The target is a GAF domain-containing protein from Mikania micrantha.

Target sequence: MSIKINNVMRKFNFRGQLGFIQFWEAAPISNDTVHMVVGKQYRLNGDHVGLTNYRTYCLNYDALIVGPDTQVDQMVLAGLAAQTGFAYQGTSNDRDQIMGQLVMPVYTNMRGHQTFLGVIEFVTPSPKATYVDDFEHLKKLLKKENLTTPEDIQE

Starting nanobody, numbered sequentially along its chain: QVQLQESGGGLVQAGGSLRLSCAAAGRTISDYLMGWFRQAPGKEREFVGTMFSSSGSTYYADSVKGRFIISRDNAKNTVYLQMNSLKPEDTAVYYCAARDPATFTSGGWDYWGQGTQVTVSS

All structures and binding effects described here come from computation rather than experiment.

## Design 1: CDR1 and CDR3 together

D31W, L33K and F104T alter the binder's Asp31, which has no stable contact, Leu33, which rests on target Ala27, and Phe104, which lies against target Thr108 and Leu117. Upon these mutations, the complex is predicted to form far less readily, and the starting nanobody remains the current lead. No reliable pose emerges. Lost hydrophobic packing is plausible, but no single mutation can be blamed.

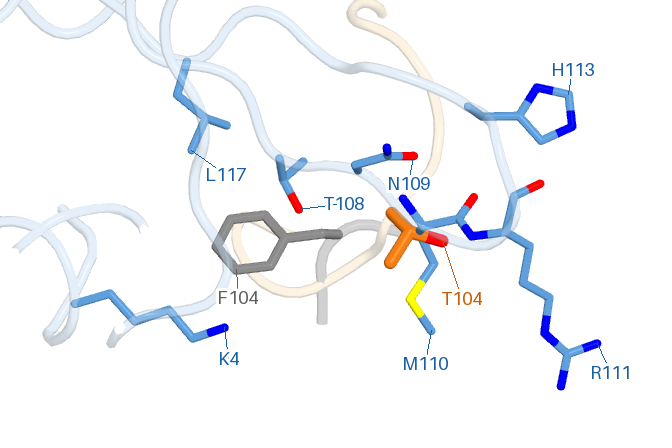
F104T overlaid on the earlier pose near target Thr108 and Leu117, with the old side chain gray, the new orange and target residues blue. The close-ups each come from a single predicted structure, whose polar contacts are dashed; only those that persist from model to model count as bonds in the text.

## Design 2: An added hydroxyl

F104Y modifies the same CDR3 ring beside target Thr108 and Leu117. If we introduce it, we expect steady binding, and the lead stands. Tyr104 keeps Thr108 and exchanges Leu117 for packing and a hydrogen bond with target Thr115, apparently an even trade.

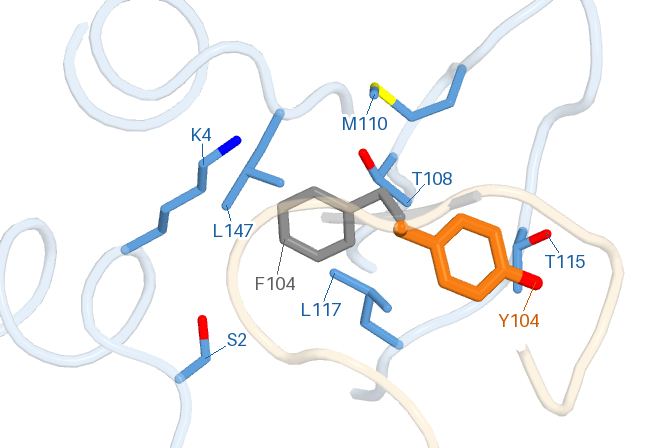
F104Y among target Thr108, Thr115 and Leu117.

## Design 3: Glycine at 52

F52G removes a CDR2 ring that spans target Glu25, Ala27, His35 and Val37. With it applied, predicted binding is greatly reduced. The model finds no dependable pose, probably because glycine leaves this strand surface uncovered.

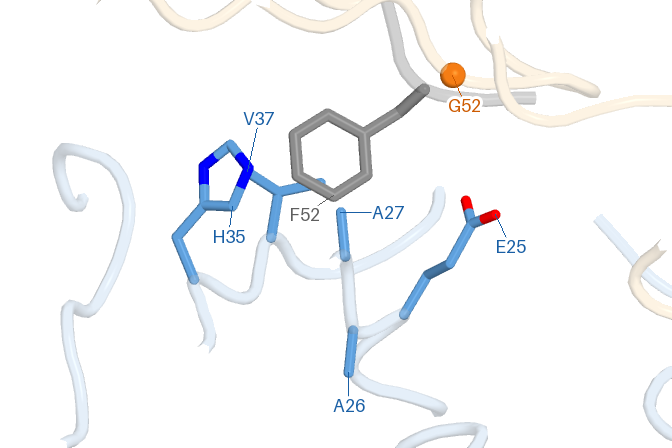
F52G overlaid on the earlier pose, near target Ala27, His35 and Val37.

## Design 4: Three CDR3 positions

A102S, F104P and S106E replace Ala102, which lacks a steady partner, Phe104, on target Thr108 and Leu117, and Ser106, whose backbone hydrogen-bonds to target Thr115. Upon these mutations, the modelled complex forms more readily, and this becomes the current lead.

Ser102 hydrogen-bonds to target Ser2. Pro104 lies against target Thr115 and Leu117 and makes a backbone hydrogen bond to Thr115, while Glu106 only grazes target His113 and Thr115. The added bond to Ser2 and a stiffer loop may both help, but their effects cannot be separated.

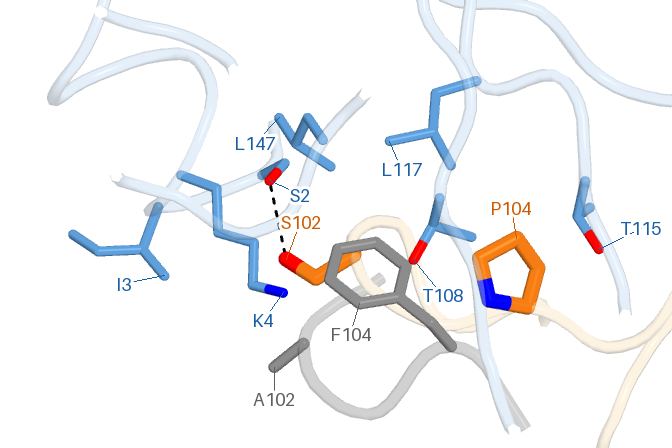
F104P and A102S with target Ser2, Thr115 and Leu117.

## Design 5: Glutamate at 107

G107E replaces a CDR3 glycine with no lasting target contact. If we introduce it, we see much tighter predicted binding, and it joins the lead. Glu107 also lacks a partner, but binder Arg99 regains a hydrogen bond to the target Ala26 backbone, lost in design 4, and Ser102 meets target Lys4. Replacing a flexible glycine may settle the loop.

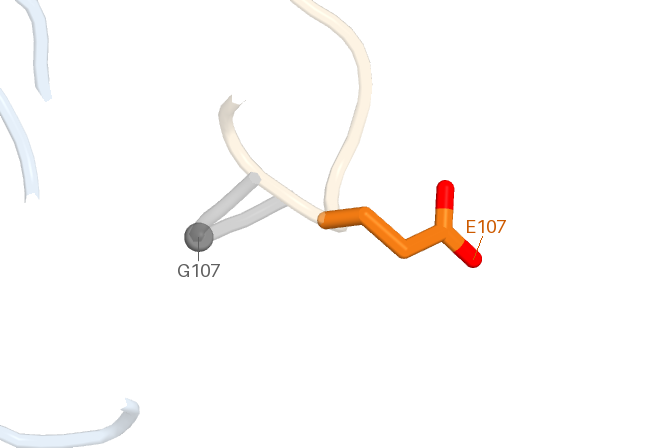
G107E, with no target residue close enough to draw.

## Design 6: Asparagine at 52

F52N puts a small amide in place of the ring covering target Glu25 to Ala27, His35 and Val37. With it applied, binding is expected to fall sharply, and no reliable pose is found. Together with the glycine result, this suggests a need for broad nonpolar coverage.

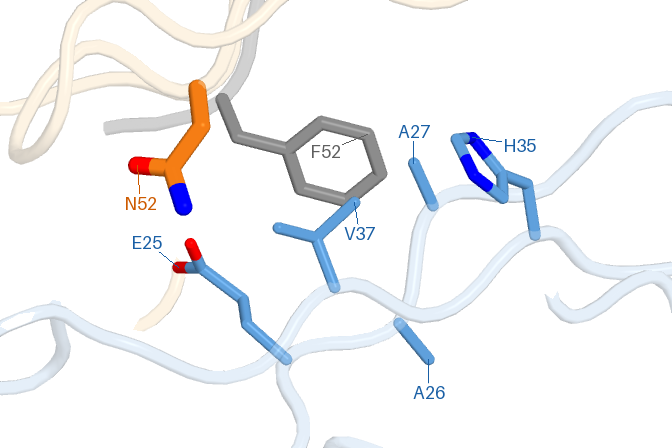
F52N overlaid on the earlier pose, near target Ala27, His35 and Val37.

## Design 7: Leucine at 101

P101L changes the CDR3 proline resting on target Met1 and Ser2. Upon mutation, the complex is predicted to form far less readily. No convincing pose remains; leucine may be too bulky, or may not preserve the bend that proline imposes.

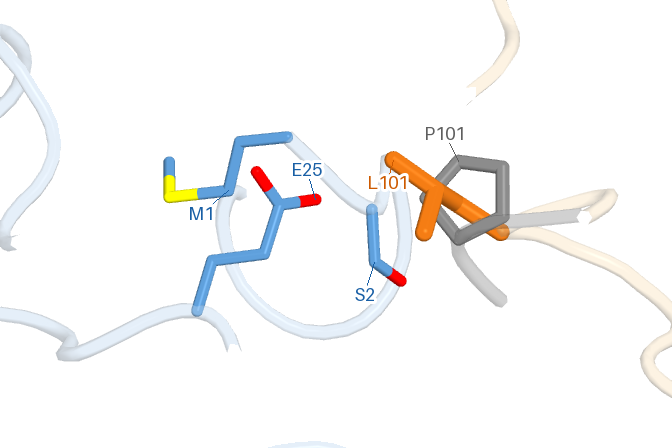
P101L overlaid on the earlier pose, beside target Met1 and Ser2.

## Design 8: Glutamine at 101

P101Q swaps that proline on target Met1 and Ser2 for a polar residue. If we introduce it, we expect much looser binding. Gln101 lies against target Glu25 instead, and Ser102 loses its bond to Ser2. Polar and nonpolar replacements both fare poorly, pointing to proline's shape.

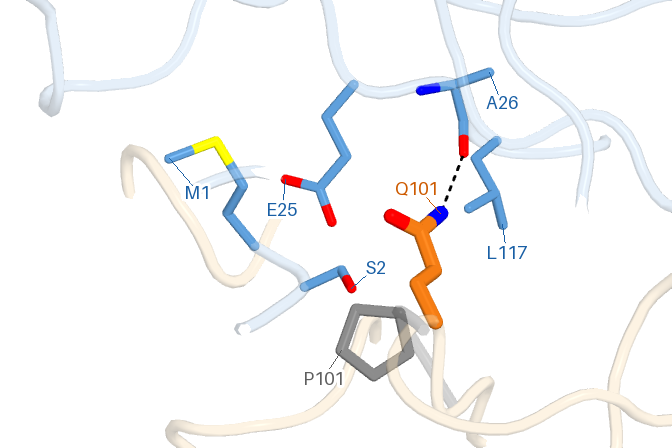
P101Q with target Met1, Ser2 and Glu25.

## Design 9: Leucine at 54

S54L replaces a CDR2 serine that touches target Met1 and hydrogen-bonds to target Glu25 through backbone and side chain. With it applied, computed binding is greatly reduced. Leu54 adds packing against target Ser2 and Phe23, but the hydroxyl bond is gone, and binder Pro101 and Ser102 lose contacts with Ser2. Extra packing apparently cannot replace this polar network.

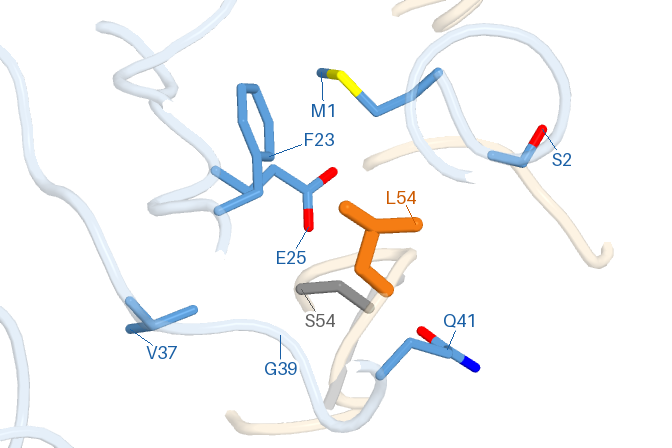
S54L among target Ser2, Phe23 and Glu25.

## Design 10: Moving a proline

L33P, P101A and T103I alter Leu33, on target Glu25 and Ala27, Pro101, on target Met1 and Ser2, and Thr103, which skims target Lys4 and Thr108. Upon these mutations, the modelled complex forms far less readily. Pro33 scarcely reaches its partners, Ala101 shifts to target Leu117, and Ile103 has no steady contact. Both CDR1 and CDR3 may be reshaped.

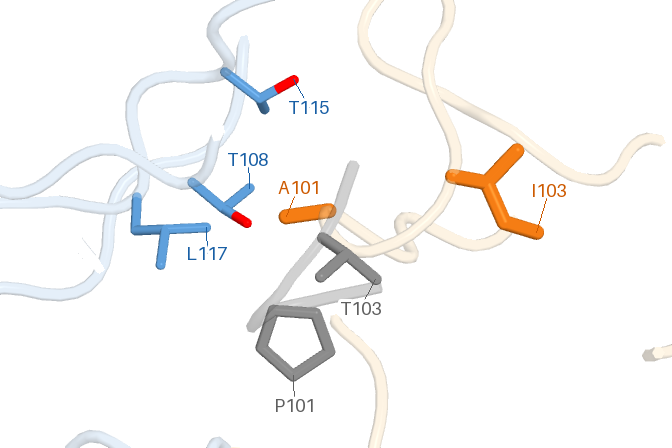
P101A and T103I near target Thr108 and Leu117, with the old binder overlaid on the new pose.

## Design 11: Positions 59 and 104

Y59H and P104T change CDR2's Tyr59, against target Ile29, His35, Ala63 and Ile65, and Pro104, against target Thr115 and Leu117. If we introduce both, we expect much looser binding. His59 reaches only target Asp62 and Ala63, and Thr104 moves to target Met110. Lost nonpolar contact at either site could be responsible.

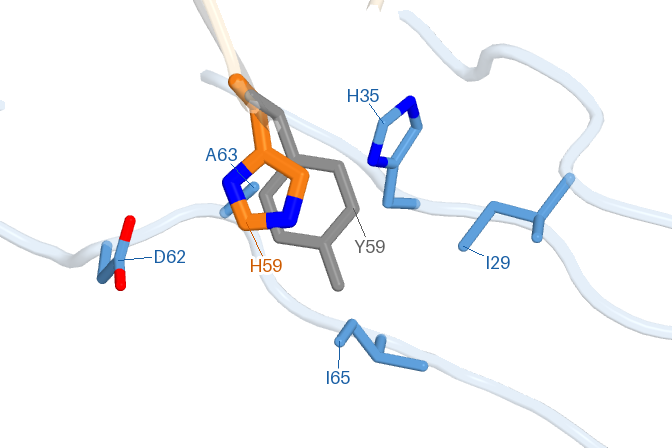
Y59H with target His35, Asp62, Ala63 and Ile65.

## Design 12: Arginine at 53

S53R replaces a CDR2 serine that hydrogen-bonds to target Glu25 and the Met1 backbone. With it applied, predicted binding drops steeply, leaving no trustworthy pose. Although its charge complements glutamate, arginine is probably too long for this site.

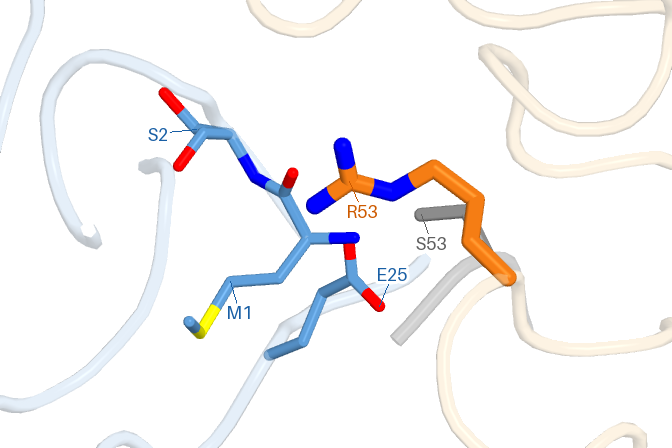
S53R overlaid on the earlier pose, beside target Met1 and Glu25.

## Design 13: Revisiting CDR3

S102A, P104F and E106S reverse design 4 while retaining Glu107. In the lead, Ser102 and Glu106 hydrogen-bond to target Ser2 and His113 respectively, and Pro104 touches target Thr115 and Leu117. Upon reversal, the complex is predicted to form far less readily. Phe104 keeps that packing and adds target Thr108, but both hydrogen bonds disappear, which may explain the decline.

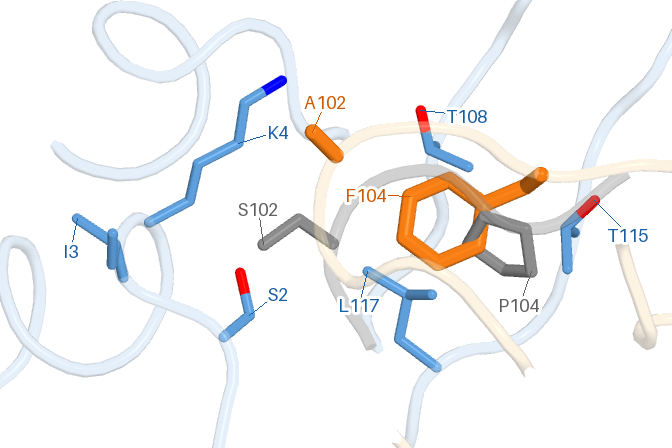
P104F and S102A with target Ser2, Thr108 and Leu117.

## Design 14: Valine at 99

R99V shortens a CDR3 arginine that touches target Pro28 and hydrogen-bonds to the backbones of target Ala26 and Phe116. If we introduce it, we see much looser computed binding and no reliable pose. Valine's side chain donates no hydrogen bonds, so this bridge presumably breaks.

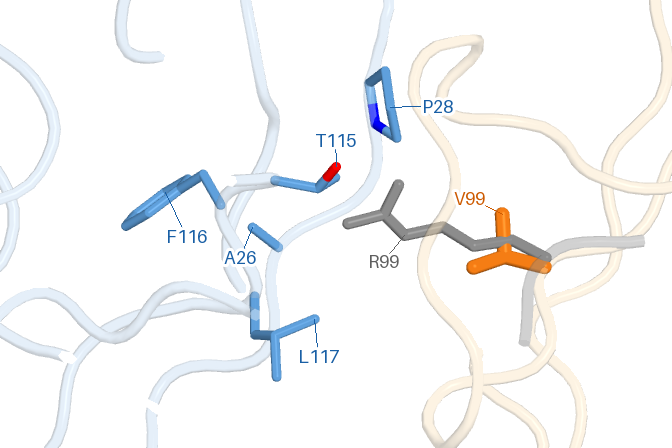
R99V overlaid on the earlier pose, near target Ala26, Pro28 and Phe116.

## Design 15: Positions 54, 102 and 105

S54W, S102M and T105S replace the serines bonded to target Glu25 and Ser2, and a CDR3 threonine that brushes target Thr115. With these applied, modelled binding is greatly reduced. Trp54 lies against Ser2 and Glu25, Met102 grazes target Met110, and the Ser105 backbone bonds to Thr115. Losing the original serines' hydrogen bonds probably outweighs these gains.

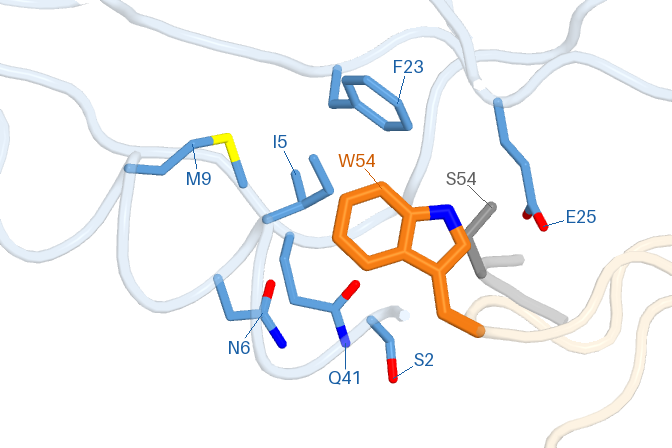
S54W among target Ser2, Phe23 and Glu25.

## Design 16: Arginine at 59

Y59R replaces the ring lying on target Ile29, His35, Ala63 and Ile65. Upon mutation, the predicted complex forms more readily, giving a new lead. Arg59 runs along target His35 and Val37 and hydrogen-bonds to the backbones of target Tyr61 and Asp62. Its long stem and polar tip appear to suit this junction of strand and loop.

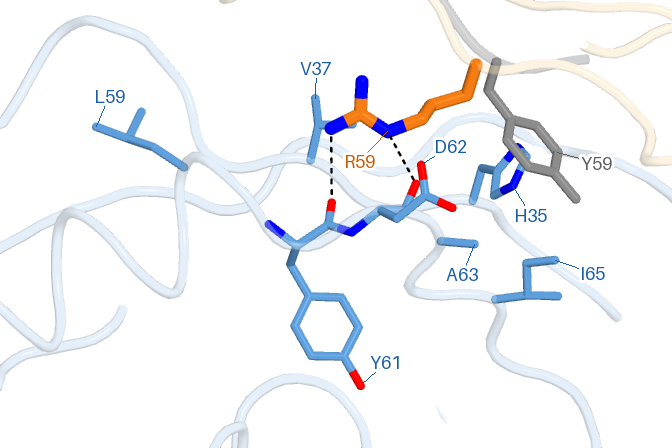
Y59R with target His35, Val37, Tyr61 and Asp62.

## Design 17: Two valines

I29V and T58V change the binder's Ile29 in CDR1 and Thr58 in CDR2, neither in steady contact with the target. If we introduce them, we expect tighter binding, and both enter the lead. Neither valine gains a partner, but Ser53 and Glu106 recover hydrogen bonds to the target's Met1 backbone and His113, lost in design 16. Any effect seems indirect, and the contacts do not reveal which mutation matters.

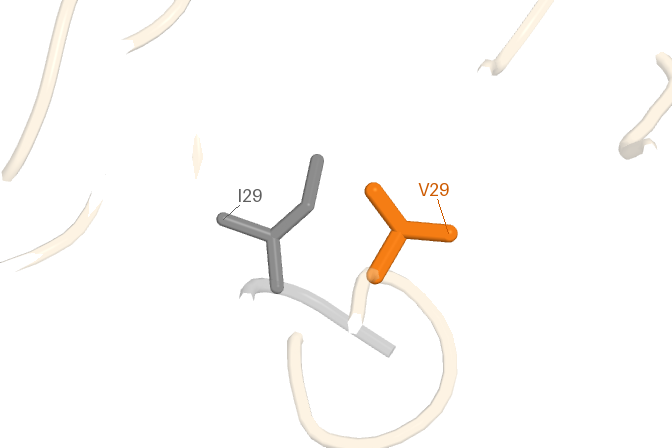
I29V, with no target residue close enough to draw.

## Design 18: Tyrosine at 59

R59Y removes the arginine that touches target His35, Val37 and Asp62 and bonds to the Tyr61 and Asp62 backbones. With it applied, predicted binding is roughly maintained, and the lead keeps Arg59. Tyr59 covers target His35, Asp62, Ala63 and Ile65, while binder Thr50 gains a hydrogen bond to His35. In this background, these contacts apparently compensate for arginine's.

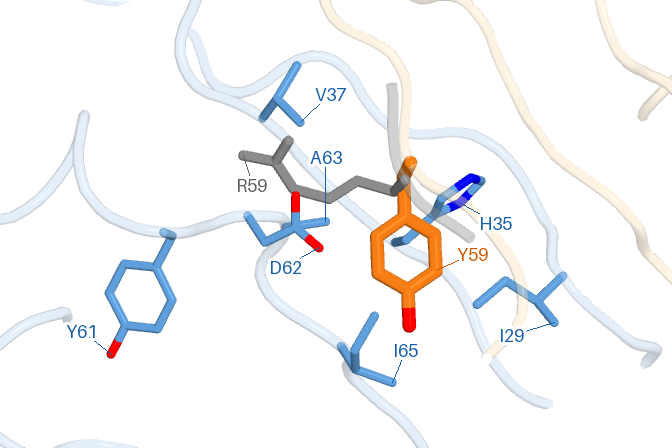
R59Y with target His35, Asp62, Ala63 and Ile65.

## What the predictions favor

Design 17 is the best overall, with a confidently modelled interface and far better predicted binding than the start. It carries I29V, T58V, Y59R, A102S, F104P, S106E and G107E.

Final sequence: QVQLQESGGGLVQAGGSLRLSCAAAGRTVSDYLMGWFRQAPGKEREFVGTMFSSSGSVRYADSVKGRFIISRDNAKNTVYLQMNSLKPEDTAVYYCAARDPSTPTEEGWDYWGQGTQVTVSS

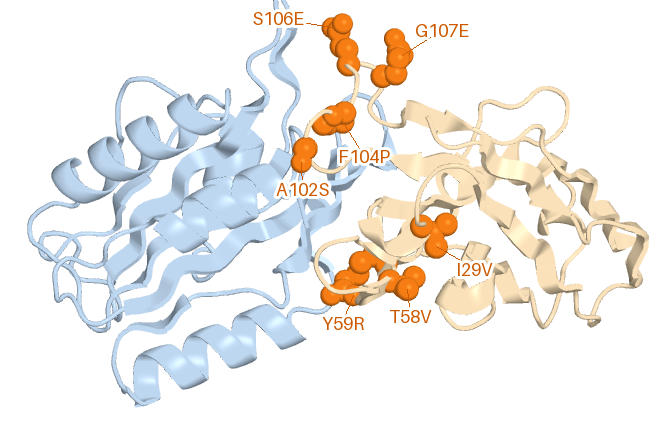
The final complex, with the target pale blue, the binder pale orange and side chains that differ from the start as orange spheres.

The predictions favor a binder with an aromatic ring at 52 over the target's strands, small hydroxyl side chains at 53 and 54 beside target Glu25, and arginine at 99 bridging target backbone groups. Position 59 accepts arginine or tyrosine, with arginine's advantage depending on the background.

In CDR3, they favor proline at 101 against the target's N-terminus, the combination of Ser102, Pro104 and Glu106, and glutamate over glycine at 107, even without direct contact. They argue against shrinking Phe52 or Arg99, replacing Pro101, or putting bulky residues at 53 and 54, even where bulk adds packing.